Mutating a minibinder against a Mycoplasma nicotinamide-nucleotide amidohydrolase family protein

Target sequence: MALPTLGAVESLTGGLFASKVVNNANVSRYFRGSLVLYDKDLKAKIGVNVDKGVINSQAALDMAKQGQKWLGVDICVAFTGNAGPTNQENRPVGEVYVAINEKVWQLNLKGDRNQIRAQAVNFAFKKLSKIFNWPIS

Starting binder sequence: QKYKNKEYEIKVASRSEEEVNGKKVLKVVVLASLRVEYENGGPPQFFQQAILLRFPLDASEEEIEEKVQEVGNEALEEAEEDLNQ

Predicted structure:
């Protein structure tokens, strides 16, 4: 049975998820790509509802849905949140939403910008490894 | 380390109608939360997941509640696994 195809819509992670996925040499069999939609306007262009901001569960779900459609993938991961150094949309540093299709987790991550971004990506990788049975590191 | 209290919650965070491919459906967002307090101090930890469900408009309240509890409990089991890692 063929593996489901995988894509992502990244914001605060800036392409770090895609970078980690492609470390696996066999990824071309299922990974189609990642959209890095850092600016709010770019999210709106693919059909994400941004009227209430982008650091919330609804925006993350929209990103996953629109990314799934745009990339033509079975599974789409989306990342949006505040990596710091200051509050954004009145949300504290470390508030990050990770969506996979119809599910979204709210994370409250600690550390500097790079640590928050890495933790968000690692969280998604752990959830996806349960689905894909990825090789143990 | 050793926890003093664990609080679980499953609730419907929102219900609304949505149009998907020209057909109206009932959209239900389930919120599953686990709050953990530890015996020897520190701020409580929170684990939270939202799950989006869709139903036909004529789905019974019993059918909806059954599915809400199902996905909510699955999310809480996941949260317990995350707590123990």
């Amino acid at each position: 049975m063929a593996l489901p195809t995988l894509g992502a819509v990244e914001s605060l992670t800036g392409g770090l998820f895609a970078s980690k996925v492609v470390n696996n040499a066999n990824v071309s069999r299922y990974f189609r790509g990642s959209l890095v939609l850092y600016d709010k306007d770019l999210k709106a262009k693919i059909g994400v509802n941004v009227d209430k901001g982008v650091i919330n569960s609804q925006a993350a779900l929209d990103m996953a849905k629109q990314g799934q459609k745009w990339l033509g993938v079975d599974i789409c991961v989306a990342f949006t949140g505040n990596a710091g150094p200051t509050n954004q949309e009145n949300r504290p540093v470390g508030e990050v939403y990770v969506a996979i299709n119809e599910k979204v987790w709210q994370l409250n991550l600690k550390g500097d910008r790079n640590q928050i971004r890495a933790q968000a990506v690692n969280f998604a990788f752990k959830k996806l490894s349960k689905i894909f049975n990825w090789p143990i590191s | 380390q050793k926890y003093k209290n664990k609080e679980y919650e499953i609730k419907v965070a929102s219900r609304s109608e949505e149009e998907v491919n020209g057909k109206k459906v009932l959209k239900v967002v389930v919120l599953a939360s686990l709050r953990v307090e530890y015996e020897n101090g520190g701020p409580p930890q929170f684990f939270q997941q939202a799950i989006l469900l869709r139903f036909p408009l004529d789905a019974s309240e019993e059918e909806i509640e059954e599915k809400v509890q199902e996905v909510g409990n699955e999310a809480l089991e996941e949260a317990e696994e995350d707590l123990n890692q």

The target was a nicotinamide-nucleotide amidohydrolase family protein from an unclassified Mycoplasma, and the binder was an 85-residue minibinder. All structures and binding outcomes here were computed, and none was measured in an experiment.

The binder's third strand paired with a target strand and its adjoining loop. Binder Gln48, Ala50 and Leu52 made backbone hydrogen bonds with target Gln106, Val104 and Glu102, respectively, while binder Gln49 rested on target Trp105. From the binder's first helix, Glu78 and Asp82 formed salt bridges with Lys127 on a target helix. Target Lys65, also helical, paired with binder Glu18 and lay near the like charge of binder Arg54. Each mutation was made on the best design so far, called the working design, and compared with it.

Design 1, Glu81Gln in the binder helix, ranked about level with the start. Both side chains only grazed target Lys130, so removing the negative charge probably disturbed little. Glu81 stayed.

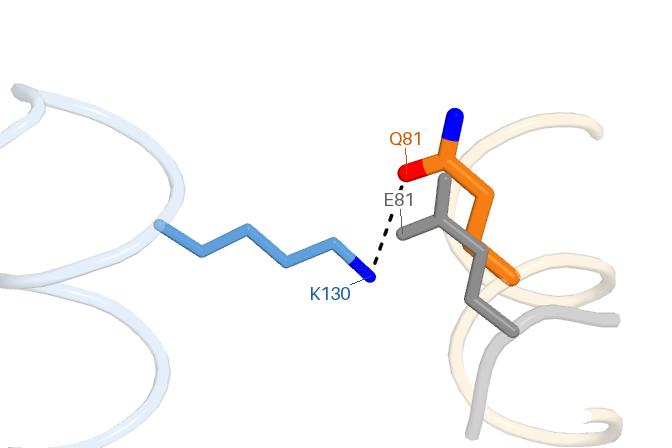
Glu81Gln beside target Lys130, with the old side chain in gray, the new one in orange and the target in blue. These views use one predicted model apiece and draw its polar contacts as dashes; the discussion ignores those that don't recur across predictions.

Design 2 introduced Glu78Asp in the same helix, and predicted affinity increased greatly. Glutamate had lain against target Trp105 and Lys127, forming a salt bridge with the lysine. Aspartate, one methylene shorter, kept the bridge and made a hydrogen bond to Trp105 in place of the packing. Binder Gln85 also came to rest on target Lys126. The shorter side chain may have held its carboxylate where it could serve both the indole NH and the lysine. This became the working design.

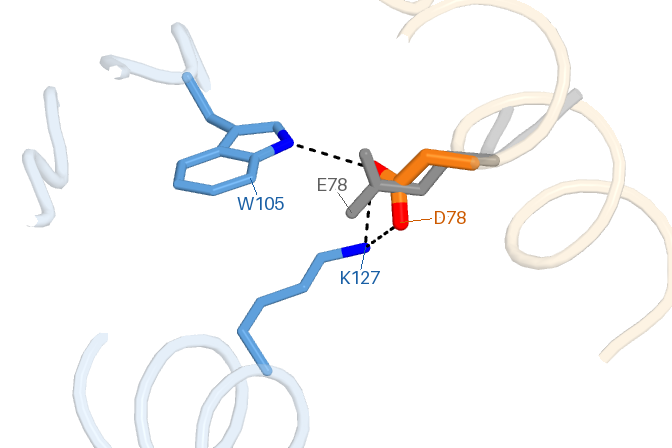
Glu78Asp with target Trp105 and Lys127.

Design 3, Asp78Tyr, ranked far worse. The binder could no longer be placed reliably on the target, so there were no new contacts to read. A bulky, neutral ring cannot form the salt bridge with target Lys127 and may not have fitted beside Trp105. Asp78 was retained.

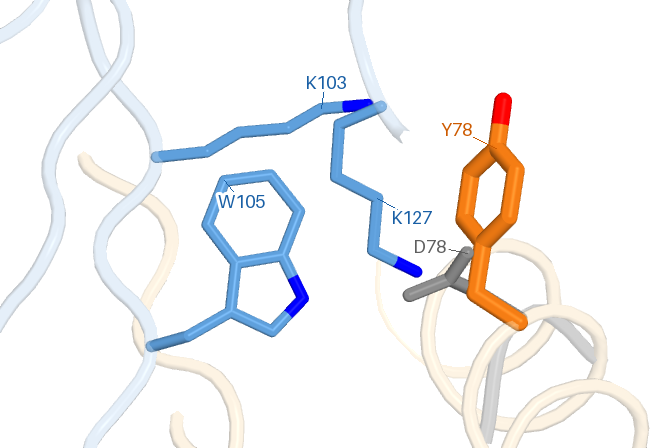
Asp78Tyr laid onto the earlier design's pose, with target Lys103, Trp105 and Lys127.

In design 4, Leu52Ala on the binder's third strand was predicted to be helpful. The backbone hydrogen bond with target Glu102 survived, while leucine's packing against that residue disappeared. Lost packing does not itself explain a gain, but a methyl group may have been easier to accommodate beside the charged loop residue than a large hydrophobic side chain. Ala52 joined Asp78 in the working design.

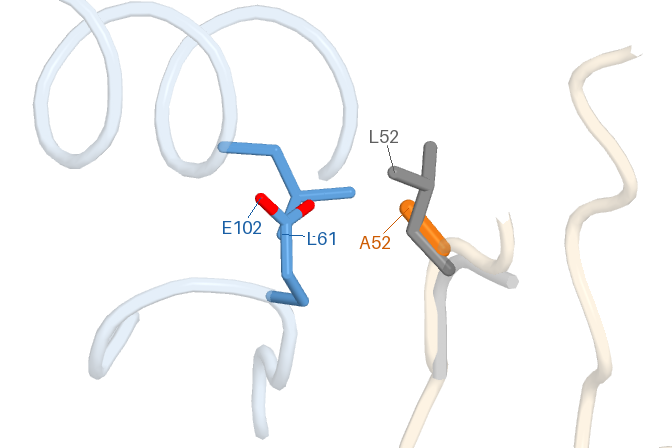
Leu52Ala with target Leu61 and Glu102.

Design 5 carried Arg54Lys, further along that strand, and predicted affinity decreased. Either residue put a positive charge near target Lys65, so the swap did not remove that repulsion. Elsewhere, binder Gln85 lost the hydrogen bond it made to target Lys126 in the working design, but the local contacts offered no clear explanation. Arg54 stayed.

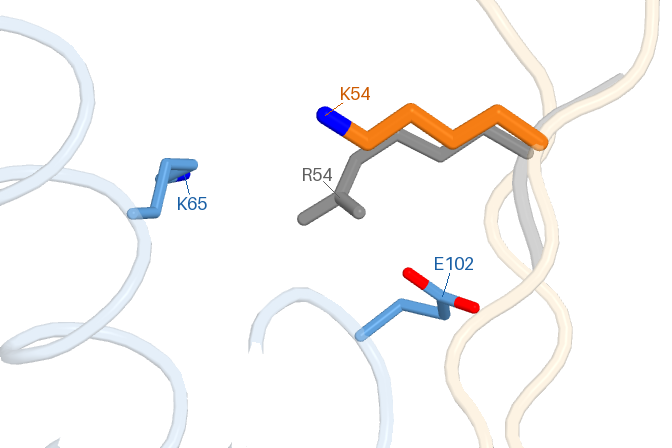
Arg54Lys with target Lys65 and Glu102.

Ala52Glu, in design 6, was predicted to be very harmful. Alanine had made a backbone hydrogen bond with target Glu102, whereas the variant had no dependable modelled position. Repulsion between the new carboxylate and Glu102 was a plausible cause, as was placing a charge near the nonpolar target Leu61. The mutation was dropped.

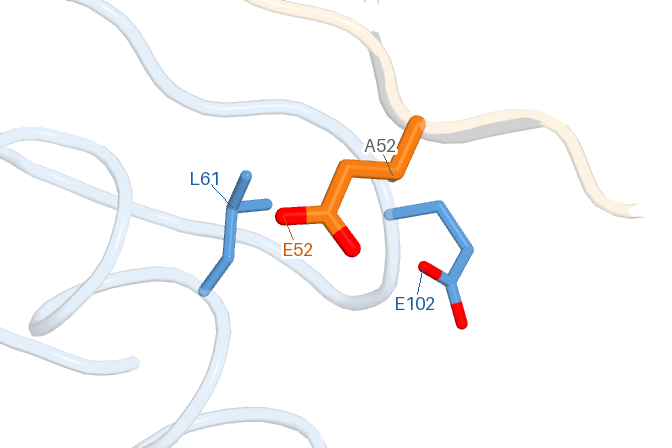
Ala52Glu laid onto the earlier design's pose, with target Leu61 and Glu102.

Design 7 placed Asp82Leu in the binder helix and ranked far worse. Aspartate had supplied a second salt bridge to target Lys127, and with leucine the arrangement of the complex became uncertain. Although target Phe123 was nearby, this spot beside Lys126 and Lys127 seemed to suit an acid better than a hydrophobic group. Asp82 was kept.

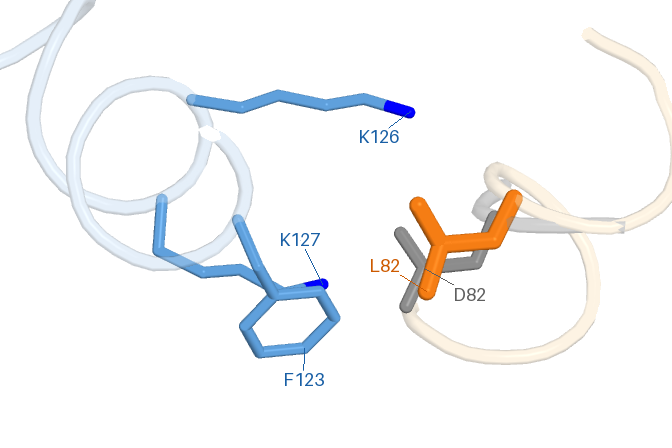
Asp82Leu laid onto the earlier design's pose, with target Phe123, Lys126 and Lys127.

With Ile51Leu on the third strand, design 8 showed a large decrease in predicted affinity. Isoleucine had leaned on target Lys103, and the leucine variant yielded no trustworthy docking. Beta-branched residues such as isoleucine generally favor strands, but the contacts did not explain so large an effect from an isomer. The working design kept Ile51.

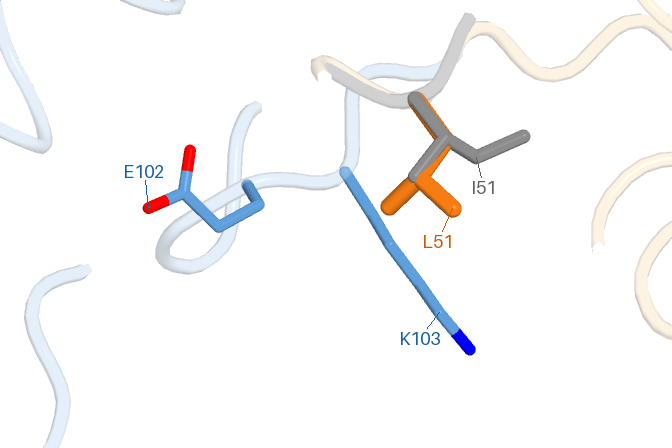
Ile51Leu with target Glu102 and Lys103.

In design 9, Glu81Thr was predicted to be harmless but brought no gain. Neither residue held a lasting contact with the target. The hydrogen bond from binder Gln85 to target Lys126 was lost without evident cost, which suggested that its loss alone had not accounted for the Arg54Lys result. Threonine was not carried forward.

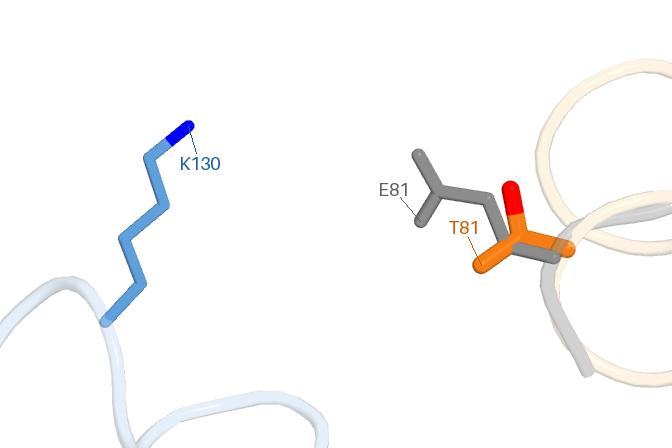
Glu81Thr with target Lys130.

Design 10, Asp78Glu, restored the starting residue in the presence of Ala52 and ranked worse. The salt bridge with target Lys127 remained, but the hydrogen bond to target Trp105 was gone. Together with design 2, this suggested that the reach of the acid mattered even when its charge was unchanged. Aspartate stayed.

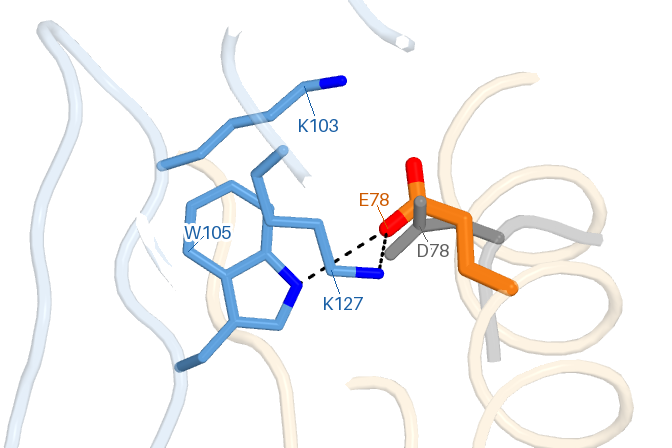
Asp78Glu with target Lys103, Trp105 and Lys127.

Design 11 introduced Ala52Ser, and predicted affinity decreased sharply. In place of the complex with its backbone bond to target Glu102, no reliable arrangement emerged. Serine is small and neutral, so neither bulk nor charge repulsion could explain every result here. Alanine's lead over leucine, glutamate and serine pointed to a preference for a small, nonpolar group near target Leu61. Ala52 was retained.

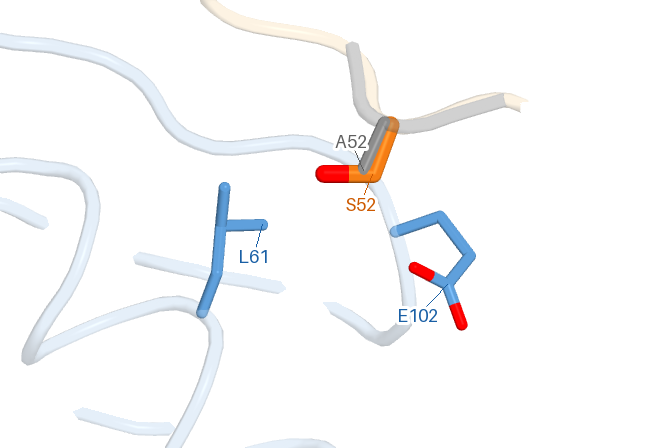
Ala52Ser laid onto the earlier design's pose, with target Leu61 and Glu102.

Design 12, Gln48Trp at the other end of the paired stretch, ranked far worse. Tryptophan lay against target Gln106 but lacked the backbone hydrogen bond that glutamine had made with it. Accommodating the large ring may have pulled the strands out of alignment at this end. The mutation was discarded.

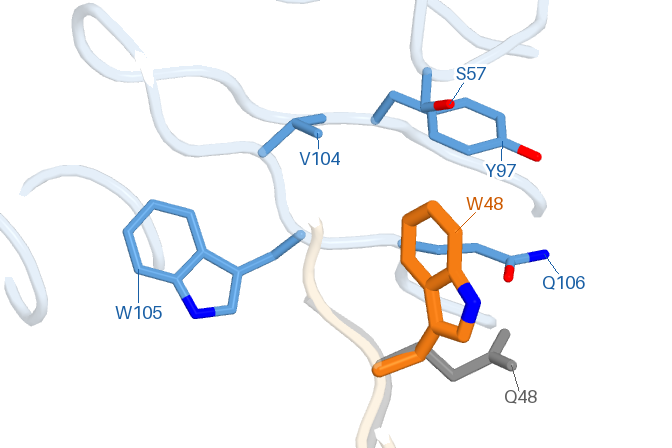
Gln48Trp with target Ser57, Tyr97, Val104, Trp105 and Gln106.

Design 13, Gln48Lys, ranked better. Lysine preserved the backbone hydrogen bond with target Gln106 and added packing against the same residue. Its slender, flexible chain apparently could lie along the target without disturbing the strand pairing. The working design now held Lys48, Ala52 and Asp78.

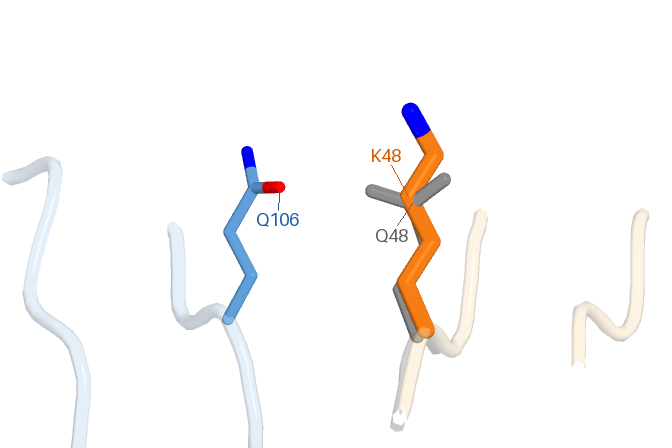
Gln48Lys with target Gln106.

In design 14, Asp78Ser was predicted to be strongly harmful. Serine made a hydrogen bond to target Lys127 but gave up both the salt bridge and the bond to target Trp105. A new salt bridge between binder Arg54 and target Glu102 did not make up the difference. A short, neutral hydroxyl seemed unable to do both jobs of the carboxylate, and Asp78 stayed.

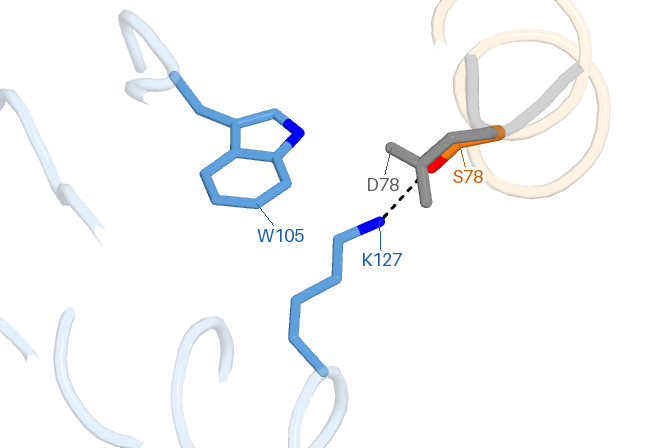
Asp78Ser with target Trp105 and Lys127.

Lys48Met, in design 15, brought a large decrease in predicted affinity. The backbone hydrogen bond with target Gln106 persisted, but the packing was lost. Methionine is also long and unbranched, so lysine's charged tip may have suited this polar neighbor better, though the contacts did not fully explain the size of the drop. Lys48 was kept.

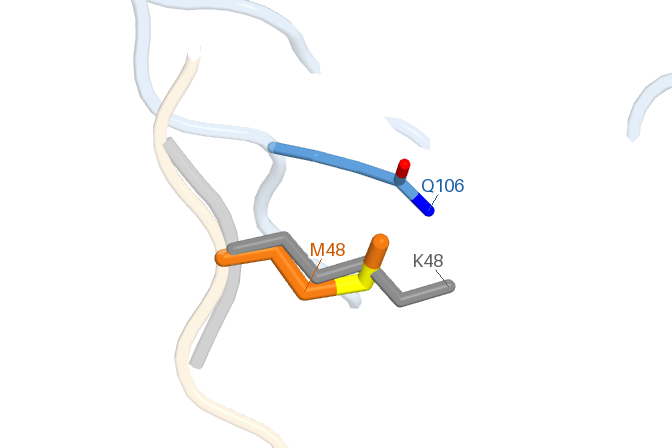
Lys48Met with target Gln106.

Design 16 put Ala50Tyr in the middle of the paired stretch, and predicted affinity increased. Tyrosine kept the backbone hydrogen bond with target Val104 and reached over to rest on Ser57 in a target helix. Binder Ala52 also settled against target Leu61 and Glu102, and binder Arg54 gained a salt bridge with Glu102. The ring probably filled space that alanine had left open and helped seat the whole strand. Tyr50 entered the working design.

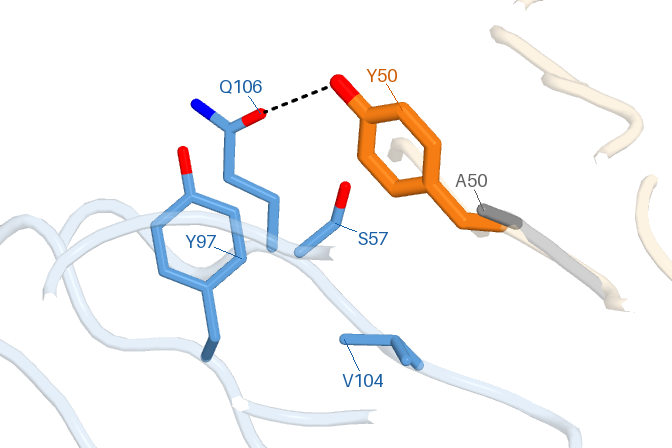
Ala50Tyr with target Ser57, Tyr97, Val104 and Gln106.

Design 17, Arg54Thr, left predicted affinity essentially unchanged. Threonine had no persistent target contact, so both the salt bridge with target Glu102 and the like charge near target Lys65 disappeared, perhaps offsetting each other. Binder Ala52 lost its packing against Glu102, while binder Gln85 gained packing against target Lys126. The working design kept Arg54.

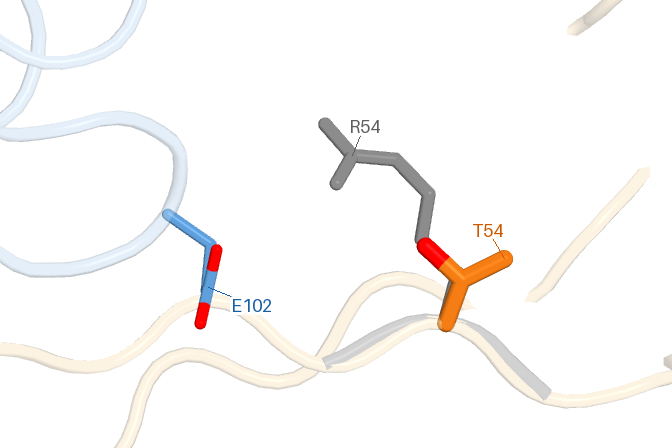
Arg54Thr with target Glu102.

In design 18, Ile51His was predicted to be harmless, with no real change in rank. Isoleucine by now only brushed target Glu102 and Lys103. Histidine lay against Lys103, and binder Tyr50 gained contact with target Val104. Since histidine is not beta-branched, loss of branching was an incomplete explanation for Ile51Leu, although the two were tested on different working designs. Ile51 stayed.

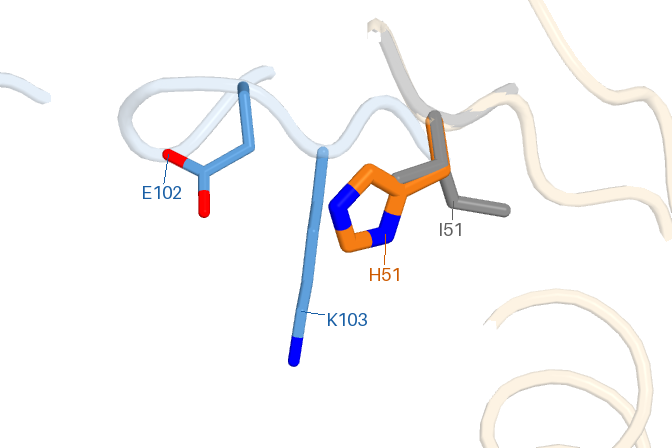
Ile51His with target Glu102 and Lys103.

Design 19, Val29Ile on the binder's second strand, ranked about the same. Valine had made no consistent contact, and isoleucine's extra carbon only just reached target Leu61, probably too lightly to matter. The mutation was not adopted.

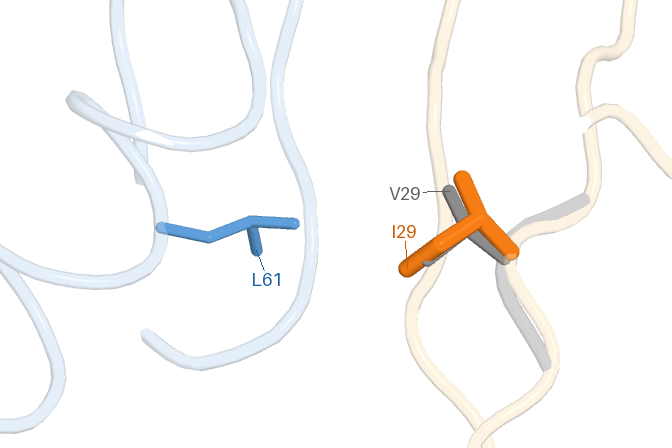
Val29Ile with target Leu61.

The best design overall was design 16, which combined Gln48Lys, Ala50Tyr, Leu52Ala and Glu78Asp. It ranked far better than the start, and its interface was predicted with confidence.

Final binder sequence: QKYKNKEYEIKVASRSEEEVNGKKVLKVVVLASLRVEYENGGPPQFFKQYIALRFPLDASEEEIEEKVQEVGNEALEDAEEDLNQ

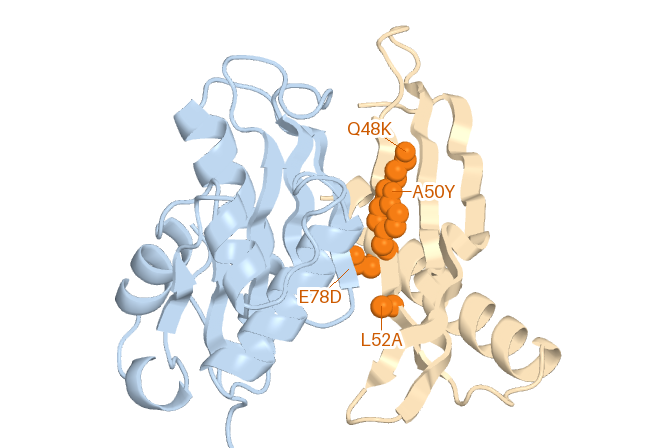
The whole final complex, with the target in pale blue, the binder in pale orange and the side chains that differ from the start as orange spheres.

Taken together, the predictions favored a binder that paired its backbone at positions 48, 50 and 52 with target Gln106, Val104 and Glu102. Position 48 did best with a flexible lysine, position 50 with a tyrosine reaching target Ser57, and position 52 with a small, nonpolar alanine beside target Leu61. Binder Gln49 lay against target Lys103 and Trp105 but was never varied. On the binder helix, the predictions favored two acids around target Lys127: Asp82, and an Asp78 of suitable length to bond with target Trp105 as well.

The predictions argued against tryptophan or methionine at binder position 48, leucine at 51, polar or bulky residues at 52, lysine at 54, a longer acid at 78, and loss of the charge at 78 or 82. They left room for glutamine or threonine at 81, threonine at 54, histidine at 51 and isoleucine at 29, each tolerated on its own without a gain in predicted affinity.